Researcher: The target is a DUF6950 domain-containing protein from Brucella.

Target sequence: MSDMLKNFLSDEANRPFSWGFSDCVSTVDRWIRTCTGLSPLAWVDREYSDADGAASVLSDRGGLAVLVNRAMRSQGFVKTDAPTTGDVGLIFHNEKLCMAIHAGDCWFSHDEHGFIGAPLNAVWKAWRIKCQ

Starting minibinder: SIIYLYYFLRLNPKTGKISPVDFPIEEDDPDFADILSDFGFPEEDLDSFFIYEIDESEYEDLDLSKFSASDFGDNGFLLVKVRKN

Predicted complex (target, then binder):
Amino acid sequence: MSDMLKNFLSDEANRPFSWGFSDCVSTVDRWIRTCTGLSPLAWVDREYSDADGAASVLSDRGGLAVLVNRAMRSQGFVKTDAPTTGDVGLIFHNEKLCMAIHAGDCWFSHDEHGFIGAPLNAVWKAWRIKCQ
Amino acid sequence: SIIYLYYFLRLNPKTGKISPVDFPIEEDDPDFADILSDFGFPEEDLDSFFIYEIDESEYEDLDLSKFSASDFGDNGFLLVKVRKN
Repeated sequence: MSDMLKNFLSDEANRPFSWGFSDCVSTVDRWIRTCTGLSPLAWVDREYSDADGAASVLSDRGGLAVLVNRAMRSQGFVKTDAPTTGDVGLIFHNEKLCMAIHAGDCWFSHDEHGFIGAPLNAVWKAWRIKCQ
Repeated sequence: SIIYLYYFLRLNPKTGKISPVDFPIEEDDPDFADILSDFGFPEEDLDSFFIYEIDESEYEDLDLSKFSASDFGDNGFLLVKVRKN
């Protein structure tokens, strides 16, 4: 787990931010795929190319909370009240929800302004990710 | 037809800033109960919560300054119900 996550985060740090390809949702979906082979959020990756497009996709689908909750549930992922390293979640950052990966001491995320290391208490909801 | 939208305002505990959390959810959305419960408003108990109700036209021009910290529950969220049409 720790080495796999470290390698993943190192690779993600070398990716420039790109809406639909390397953003907070896309980064988390790639981690889930790395751990489980499932890609619950892959369809979102291809539907927008800028901030306005991302907002339009979210608005059409009921917002990020609905979108993520539906996607994770549809693939059998379960919520956890005690997230640990490698789990994924929705965090509050700059008054908005964004997706993140539990990196041990922080929540790792990636937005258009750069990489985010949010405090552990920024989490709103989290899902257990069991790596194989 | 009468369809309600629900959205959430958050009171930031550090700054006191009031902001919308996400886009509104439709009452007939299959995830409605799960999302409301996640924000602390289980659907089966909705009648017991304070819910701020507005018309769709008011939502389109929503003035956040009309809400106060006393409108928010202990969990820091306020449920806003928007009547479509």

Modeller: Every structure and binding outcome here comes from computation rather than experiment.

Researcher: Are D22E, I35V, D38N and F39L in the binder likely to reinforce the interaction?

Modeller: No, they likely undermine it badly, and no reliable complex emerges. In the starting design, our baseline, loop residue D22 hydrogen-bonds to the target's backbone. On the binder's first helix, I35 meets target V66, D38 pairs with target K79 and K125, and F39 touches target W124. Losing charge and hydrophobic bulk could both matter.

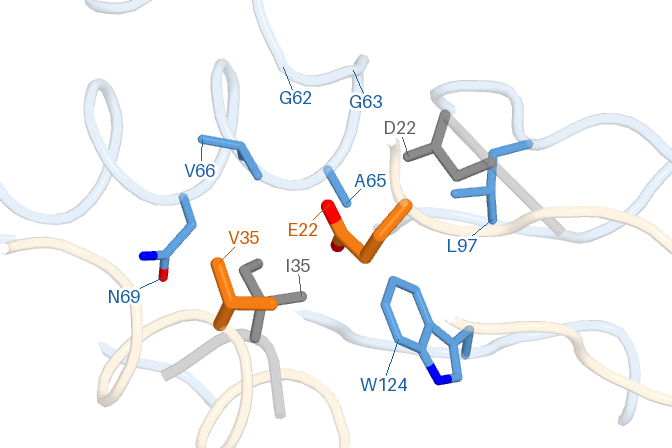
D22E and I35V near target G63, A65, V66 and N69, with old side chains gray, new ones orange and target residues blue. The close-ups each come from a single predicted structure, whose polar contacts are dashed; the description keeps to bonds found in a majority of the models.

Researcher: Would a design with R10K and N12D be preferred over the baseline?

Modeller: No, the baseline is predicted to bind far better, and the variant finds no dependable placement. R10 and N12, on the binder's first strand, both engage target E95, by a salt bridge and a hydrogen bond respectively. Aspartate would put a negative charge beside that glutamate, a plausible source of repulsion.

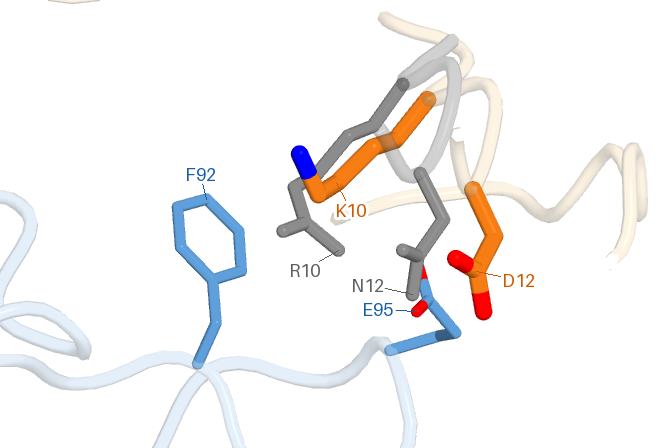
R10K and N12D beside target F92 and E95.

Researcher: What's the verdict on P24S with S57E?

Modeller: Very favourable: predicted binding improves greatly, and this becomes the baseline. In the binder's loop, P24 only grazes target G62, whereas S24 forms a backbone hydrogen bond with it. Binder D22 also gains backbone pairing with target L64 and A65. Proline lacks an amide hydrogen, so removing it may help the backbones align. Binder position 57 makes no lasting contact, though its contribution isn't separated.

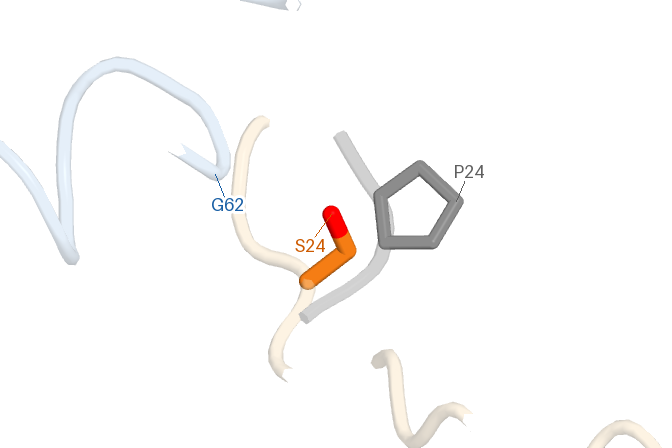
P24S beside target G62.

Researcher: Does a design with F23I and F77H gain or lose affinity?

Modeller: It loses a great deal of predicted affinity. Loop residue F23 lies against target A65 and V66, while isoleucine reaches only A65. F77, on the binder's fourth strand, rests on target F92 and W124, but histidine merely brushes F92. A smaller, more polar ring probably suits that aromatic patch poorly.

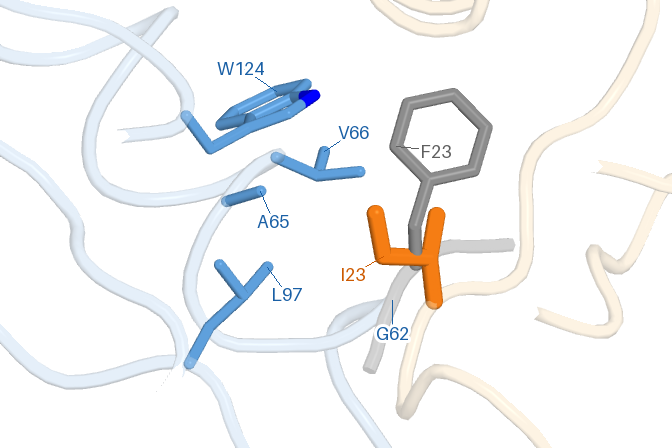
F23I with target G62, A65 and V66.

Researcher: If we introduce F39R and F77I, should we expect improvement?

Modeller: No, expect a steep decline, with no trustworthy docking. Binder F39 now nestles among target A65, N69, L90, W124 and K125. Arginine would bring positive charge into largely nonpolar surroundings beside a lysine, while F77I removes another aromatic ring from target W124. Either could be costly.

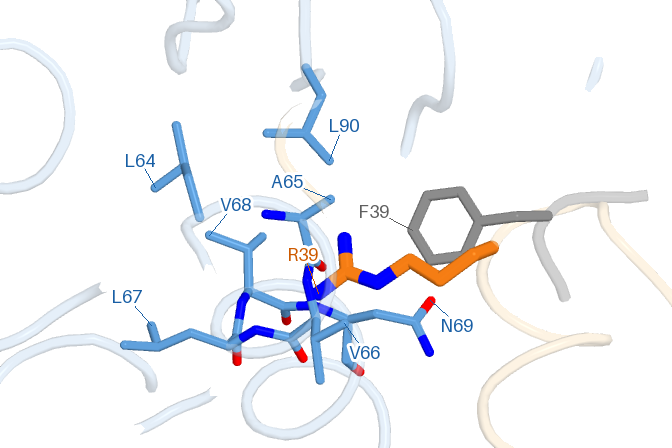
F39R laid onto the baseline's pose, near target A65, N69 and L90.

Researcher: Rank a design with K14N, D22Q, F23L and F39Y against the baseline.

Modeller: The baseline appears far stronger. Binder Q22 keeps the backbone pairing but loses aspartate's other contacts with target G63, L64 and L97. L23 still meets target A65 and V66, Y39 adds a hydrogen bond to target A65's backbone while leaving N69, and N14 loses a faint touch on target P119. These mixed changes don't identify a culprit.

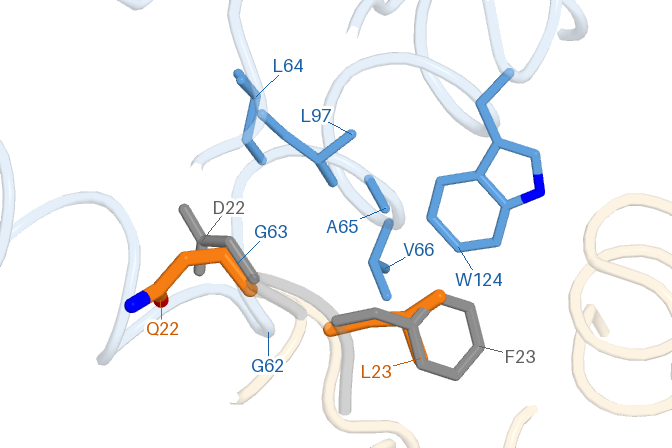
D22Q and F23L with target G63, L64, A65, V66 and L97.

Researcher: Are K14E, L36M, D55S and D61S likely to reinforce the interaction?

Modeller: No, they likely weaken it severely. Binder position 14, in a loop, trades a glancing contact with target P119 for one with N121, and the others have no steady contact. Elsewhere, binder V21 leaves target W124 and D22 loses backbone pairing with target L64. The replaced residues' own contacts don't explain this.

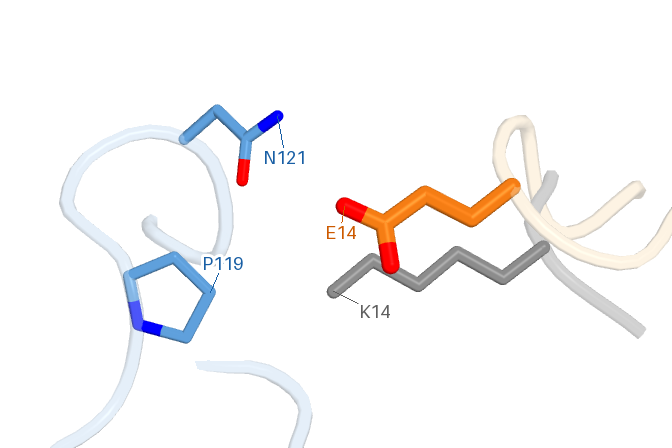
K14E near target P119 and N121.

Researcher: Would a design with R10L, K14D, D34A and F39T be preferred?

Modeller: No, the baseline is modelled as binding far better, and the variant's placement is uncertain. D34A removes the binder helix's acidic partner for target R73, and R10L alters a side chain resting on target F92. Threonine is probably too small to fill F39's space, though the replacements can't be judged separately.

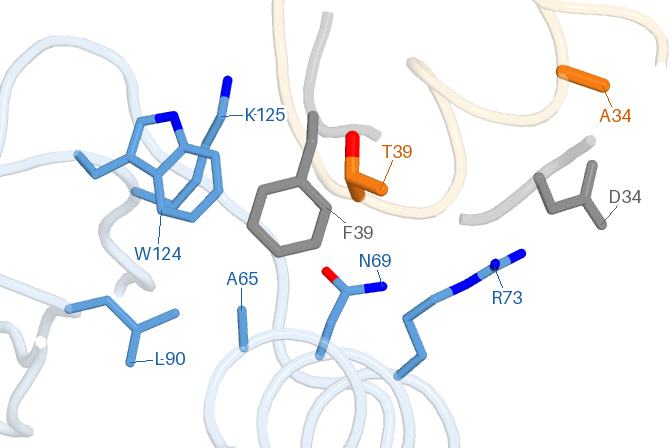
F39T and D34A laid onto the baseline's pose, near target A65, R73 and W124.

Researcher: What's the verdict on V21F, F23L, D38N and F39L?

Modeller: Strongly unfavourable, with weaker predicted binding and no convincing complex. Binder V21 fits against target F92 and W124, where phenylalanine may crowd. Asparagine cannot reproduce D38's salt bridges, now with target R73 and K79, and both leucines give up aromatic surface.

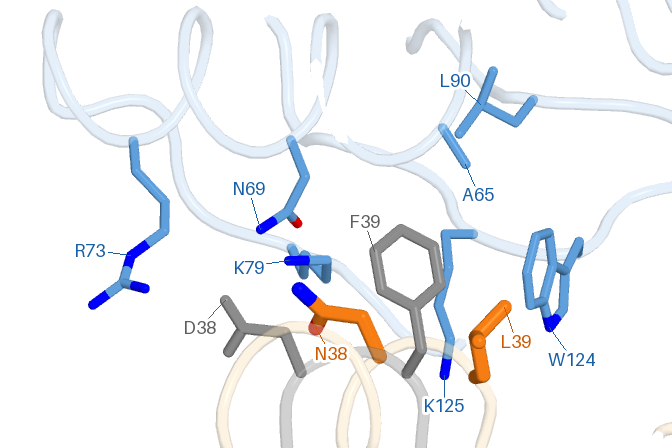
D38N and F39L laid onto the baseline's pose, near target R73, K79 and W124.

Researcher: Does a design with S19N and F23I gain or lose affinity?

Modeller: Neither; predicted affinity is roughly conserved, so the baseline stays. On the binder's second strand, S19 hydrogen-bonds to target E95, while asparagine simply rests against it. I23 keeps target V66, and binder D31 gains a salt bridge with target R73. Since F23I is tolerated here, F77H becomes the likelier cause of their earlier joint decline.

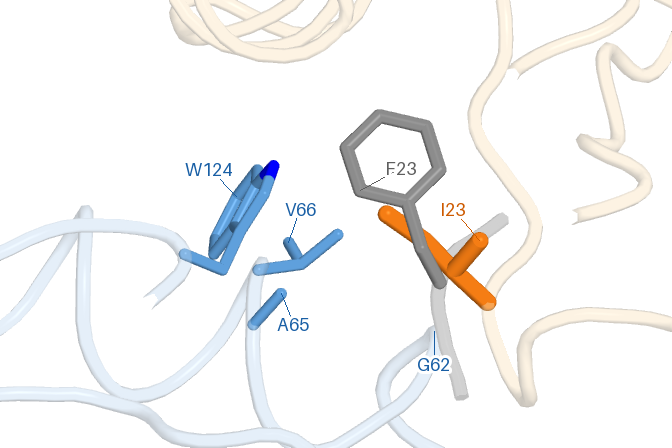
F23I with target A65, V66 and W124.

Researcher: If we introduce L5K, L36M, F39Y and D55S, should we expect improvement?

Modeller: Yes, improvement is expected, and this design becomes the baseline. Binder Y39 keeps all of phenylalanine's packing and adds a hydrogen bond to target A65's backbone, presumably through its hydroxyl. The others make no sustained contact. Tyrosine is the natural explanation, but F39Y, L36M and D55S each appeared in much poorer designs, so the accompanying replacements matter.

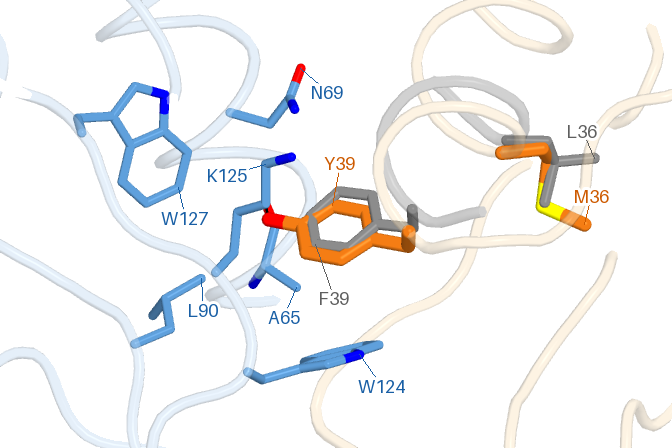
F39Y and L36M with target A65, N69, L90, W124 and K125.

Researcher: Rank a design with F8L, D22E, F41Y and I54V against the baseline.

Modeller: The variant appears stronger, and we carry it forward. Binder E22 keeps the backbone pairing with target L64 and A65 and now hydrogen-bonds to target L97's backbone, perhaps through its longer reach. On the first strand, L8 touches target W124 as phenylalanine did, while Y41 and V54 lack steady contacts. D22E also featured in the much poorer first design, so it guarantees nothing.

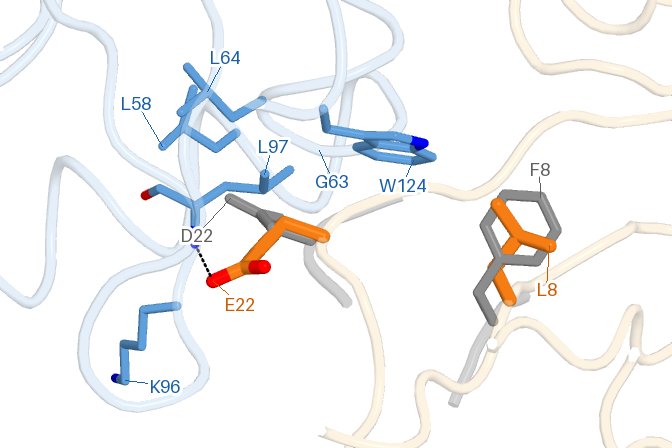
D22E and F8L with target L64, L97 and W124.

Researcher: Are N12S, F23V, D29S and Y39N likely to reinforce the interaction?

Modeller: No, they likely undermine it heavily, leaving no well-defined complex. D29S removes the charge pairing that binder loop residue with target R70, and S12 may fall short of target E95. Valine and asparagine replace the rings that cover target V66 and W124, so several anchors are at risk together.

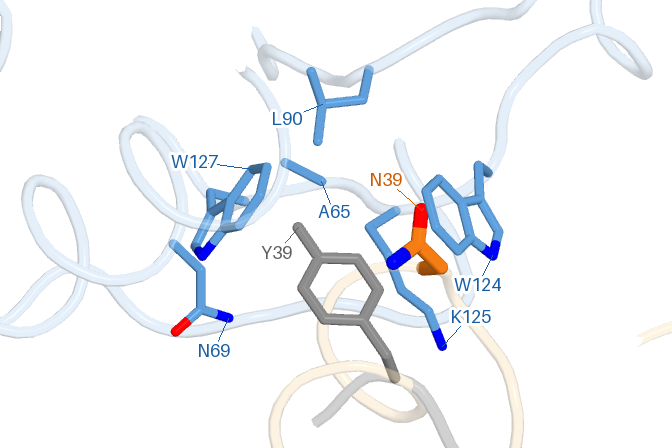
Y39N laid onto the baseline's pose, near target A65, N69 and W124.

Researcher: Would a design with L8F, F23P, S24K and Y39F be preferred?

Modeller: No, the baseline is predicted to bind much better. Binder F39 lacks the hydrogen bond to target A65 and retains only W124, which binder F8 no longer holds. K24 still pairs with target G62, as suits a backbone interaction. P23 keeps only target V66, and neighbouring E22 loses its pairing with target L64 and A65, possibly because proline distorts the loop.

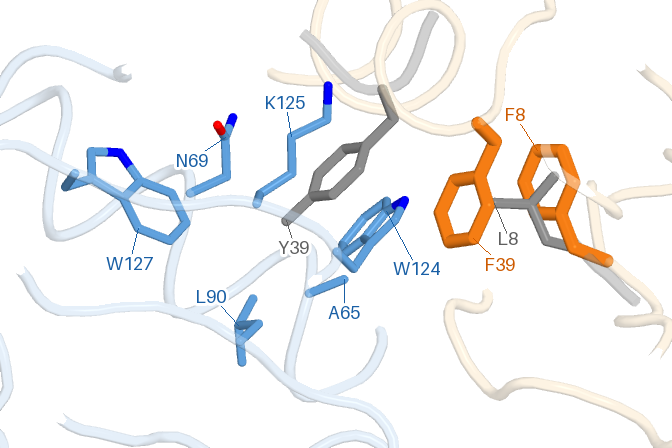
Y39F and L8F with target A65, N69 and W124.

Researcher: What's the verdict on L8F, R10K, S24K and Y39F?

Modeller: Unfavourable, with weaker predicted binding, though less drastically. Binder positions 8, 24 and 39 behave as in the previous design. K10 stays on target F92 but loses arginine's salt bridge to E95. The milder decline suggests that F23P costs more than R10K in this setting.

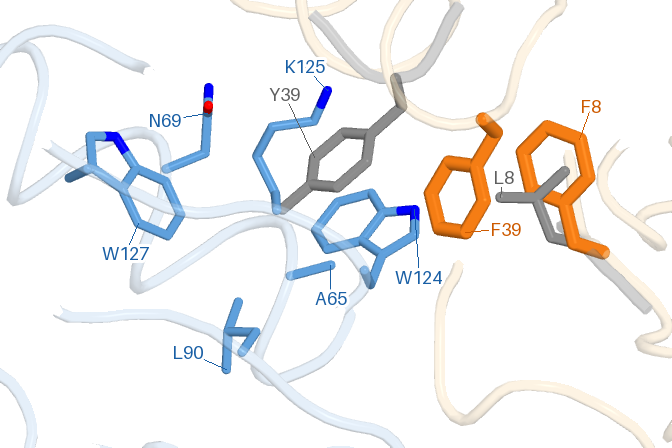
Y39F and L8F with target A65, W124 and K125.

Researcher: Does a design with L8T, K17E, E22L and I35L gain or lose affinity?

Modeller: It loses predicted affinity sharply and has no credible placement. Binder K17, on the second strand, lies against target E95, which would probably repel glutamate. Leucine lacks E22's polar tip, threonine offers target W124 less nonpolar surface, and I35L reshapes a side chain fitted against target V66, N69 and R70.

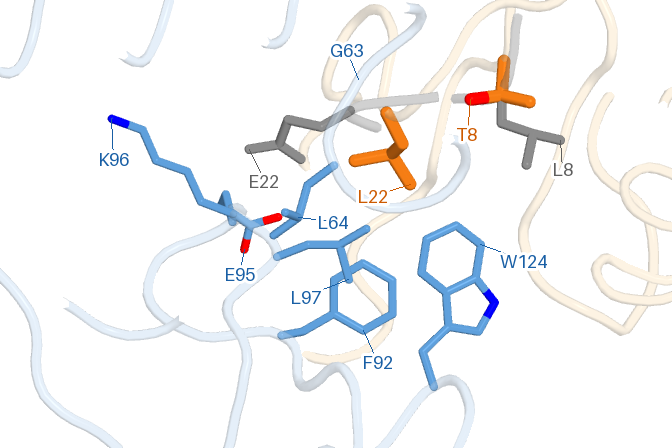
E22L and L8T with target L64, L97 and W124.

Researcher: If we introduce R10Y, K17N, V21Q and F23M, should we expect improvement?

Modeller: No, expect a large decline. Binder Y10 and N17 both let go of target E95, removing positive charge around it. Q21 only skims target F92 and E95, where valine sat against F92 and W124, and M23 scarcely reaches target V66. Charge pairing and hydrophobic fit both seem to suffer.

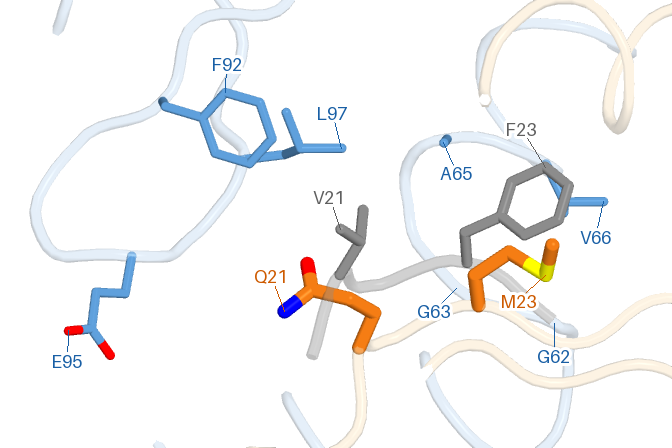
F23M and V21Q with target V66, F92 and E95.

Researcher: Rank a design with L8W, R10H, E22S and D38R against the baseline.

Modeller: The baseline looks far stronger, and the variant has no reliable binding mode. D38R puts positive charge where aspartate pairs with target R73 and K79, inviting repulsion. Histidine is a poor substitute for R10's salt bridge, S22 may not reach target L97, and W8 may crowd target W124.

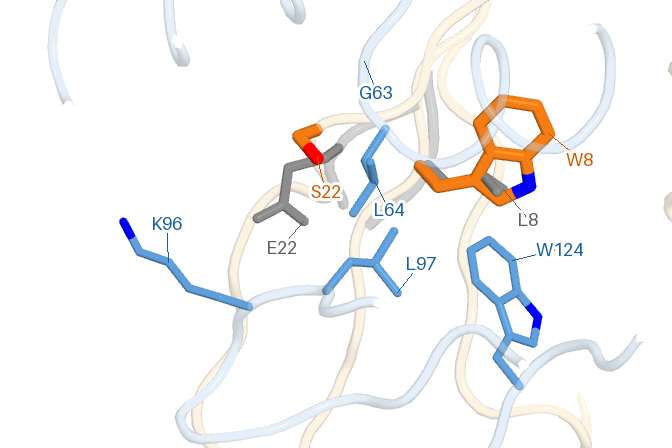
E22S and L8W laid onto the baseline's pose, near target L64, L97 and W124.

Researcher: Are N12W and Y39I likely to reinforce the interaction?

Modeller: No, they likely damage it greatly, and the complex can't be placed with confidence. Tryptophan puts a bulky ring where binder N12 hydrogen-bonds to target E95. Isoleucine has neither Y39's flat face for target W124 nor its hydroxyl for A65. Either could account for the loss.

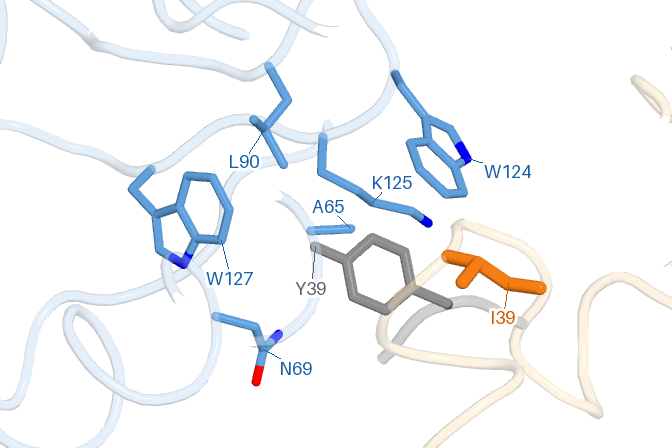
Y39I laid onto the baseline's pose, near target A65, N69 and W124.

Researcher: Which design is best overall?

Modeller: The one combining L5K, F8L, D22E, P24S, L36M, F39Y, F41Y, I54V, D55S and S57E. It is predicted to bind far better than the start, with a confidently modelled interface.

Final sequence: SIIYKYYLLRLNPKTGKISPVEFSIEEDDPDFADIMSDYGYPEEDLDSFFIYEVSEEEYEDLDLSKFSASDFGDNGFLLVKVRKN

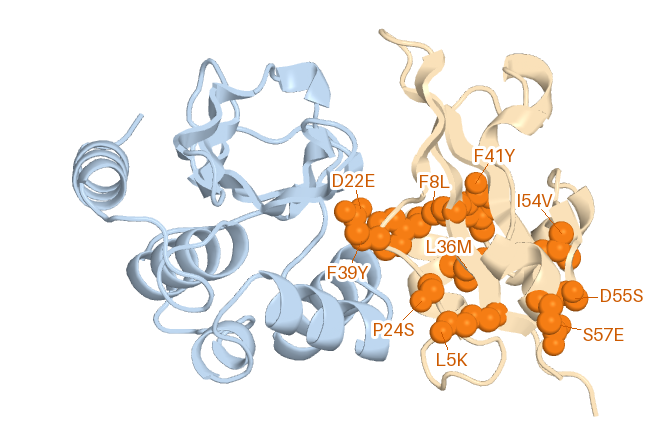
The final complex, with the target pale blue, the binder pale orange and side chains differing from the start as orange spheres.

Researcher: What does this target want from a binder?

Modeller: The predictions favour a loop whose backbone pairs with target G62, L64 and A65, with serine rather than proline at binder position 24 and glutamate at 22 reaching target L97. They favour nonpolar cover for target F92 and W124 from binder L8, V21 and F77, and for target V66 from I35 and F23, where isoleucine can be tolerated. At binder position 39 they favour an aromatic ring, preferably tyrosine, which also hydrogen-bonds to target A65.

Around this core, charges should be complementary: binder D29, D31 and D38 face target R70, R73 and K79, while binder R10, N12, K17 and S19 surround target E95 with positive or polar groups. The predictions argue against acids beside E95, removing or reversing D38's charge, losing the ring at binder position 39 or 77, and proline at 23 or 24. Since replacements always came in groups, each single-position preference remains an inference.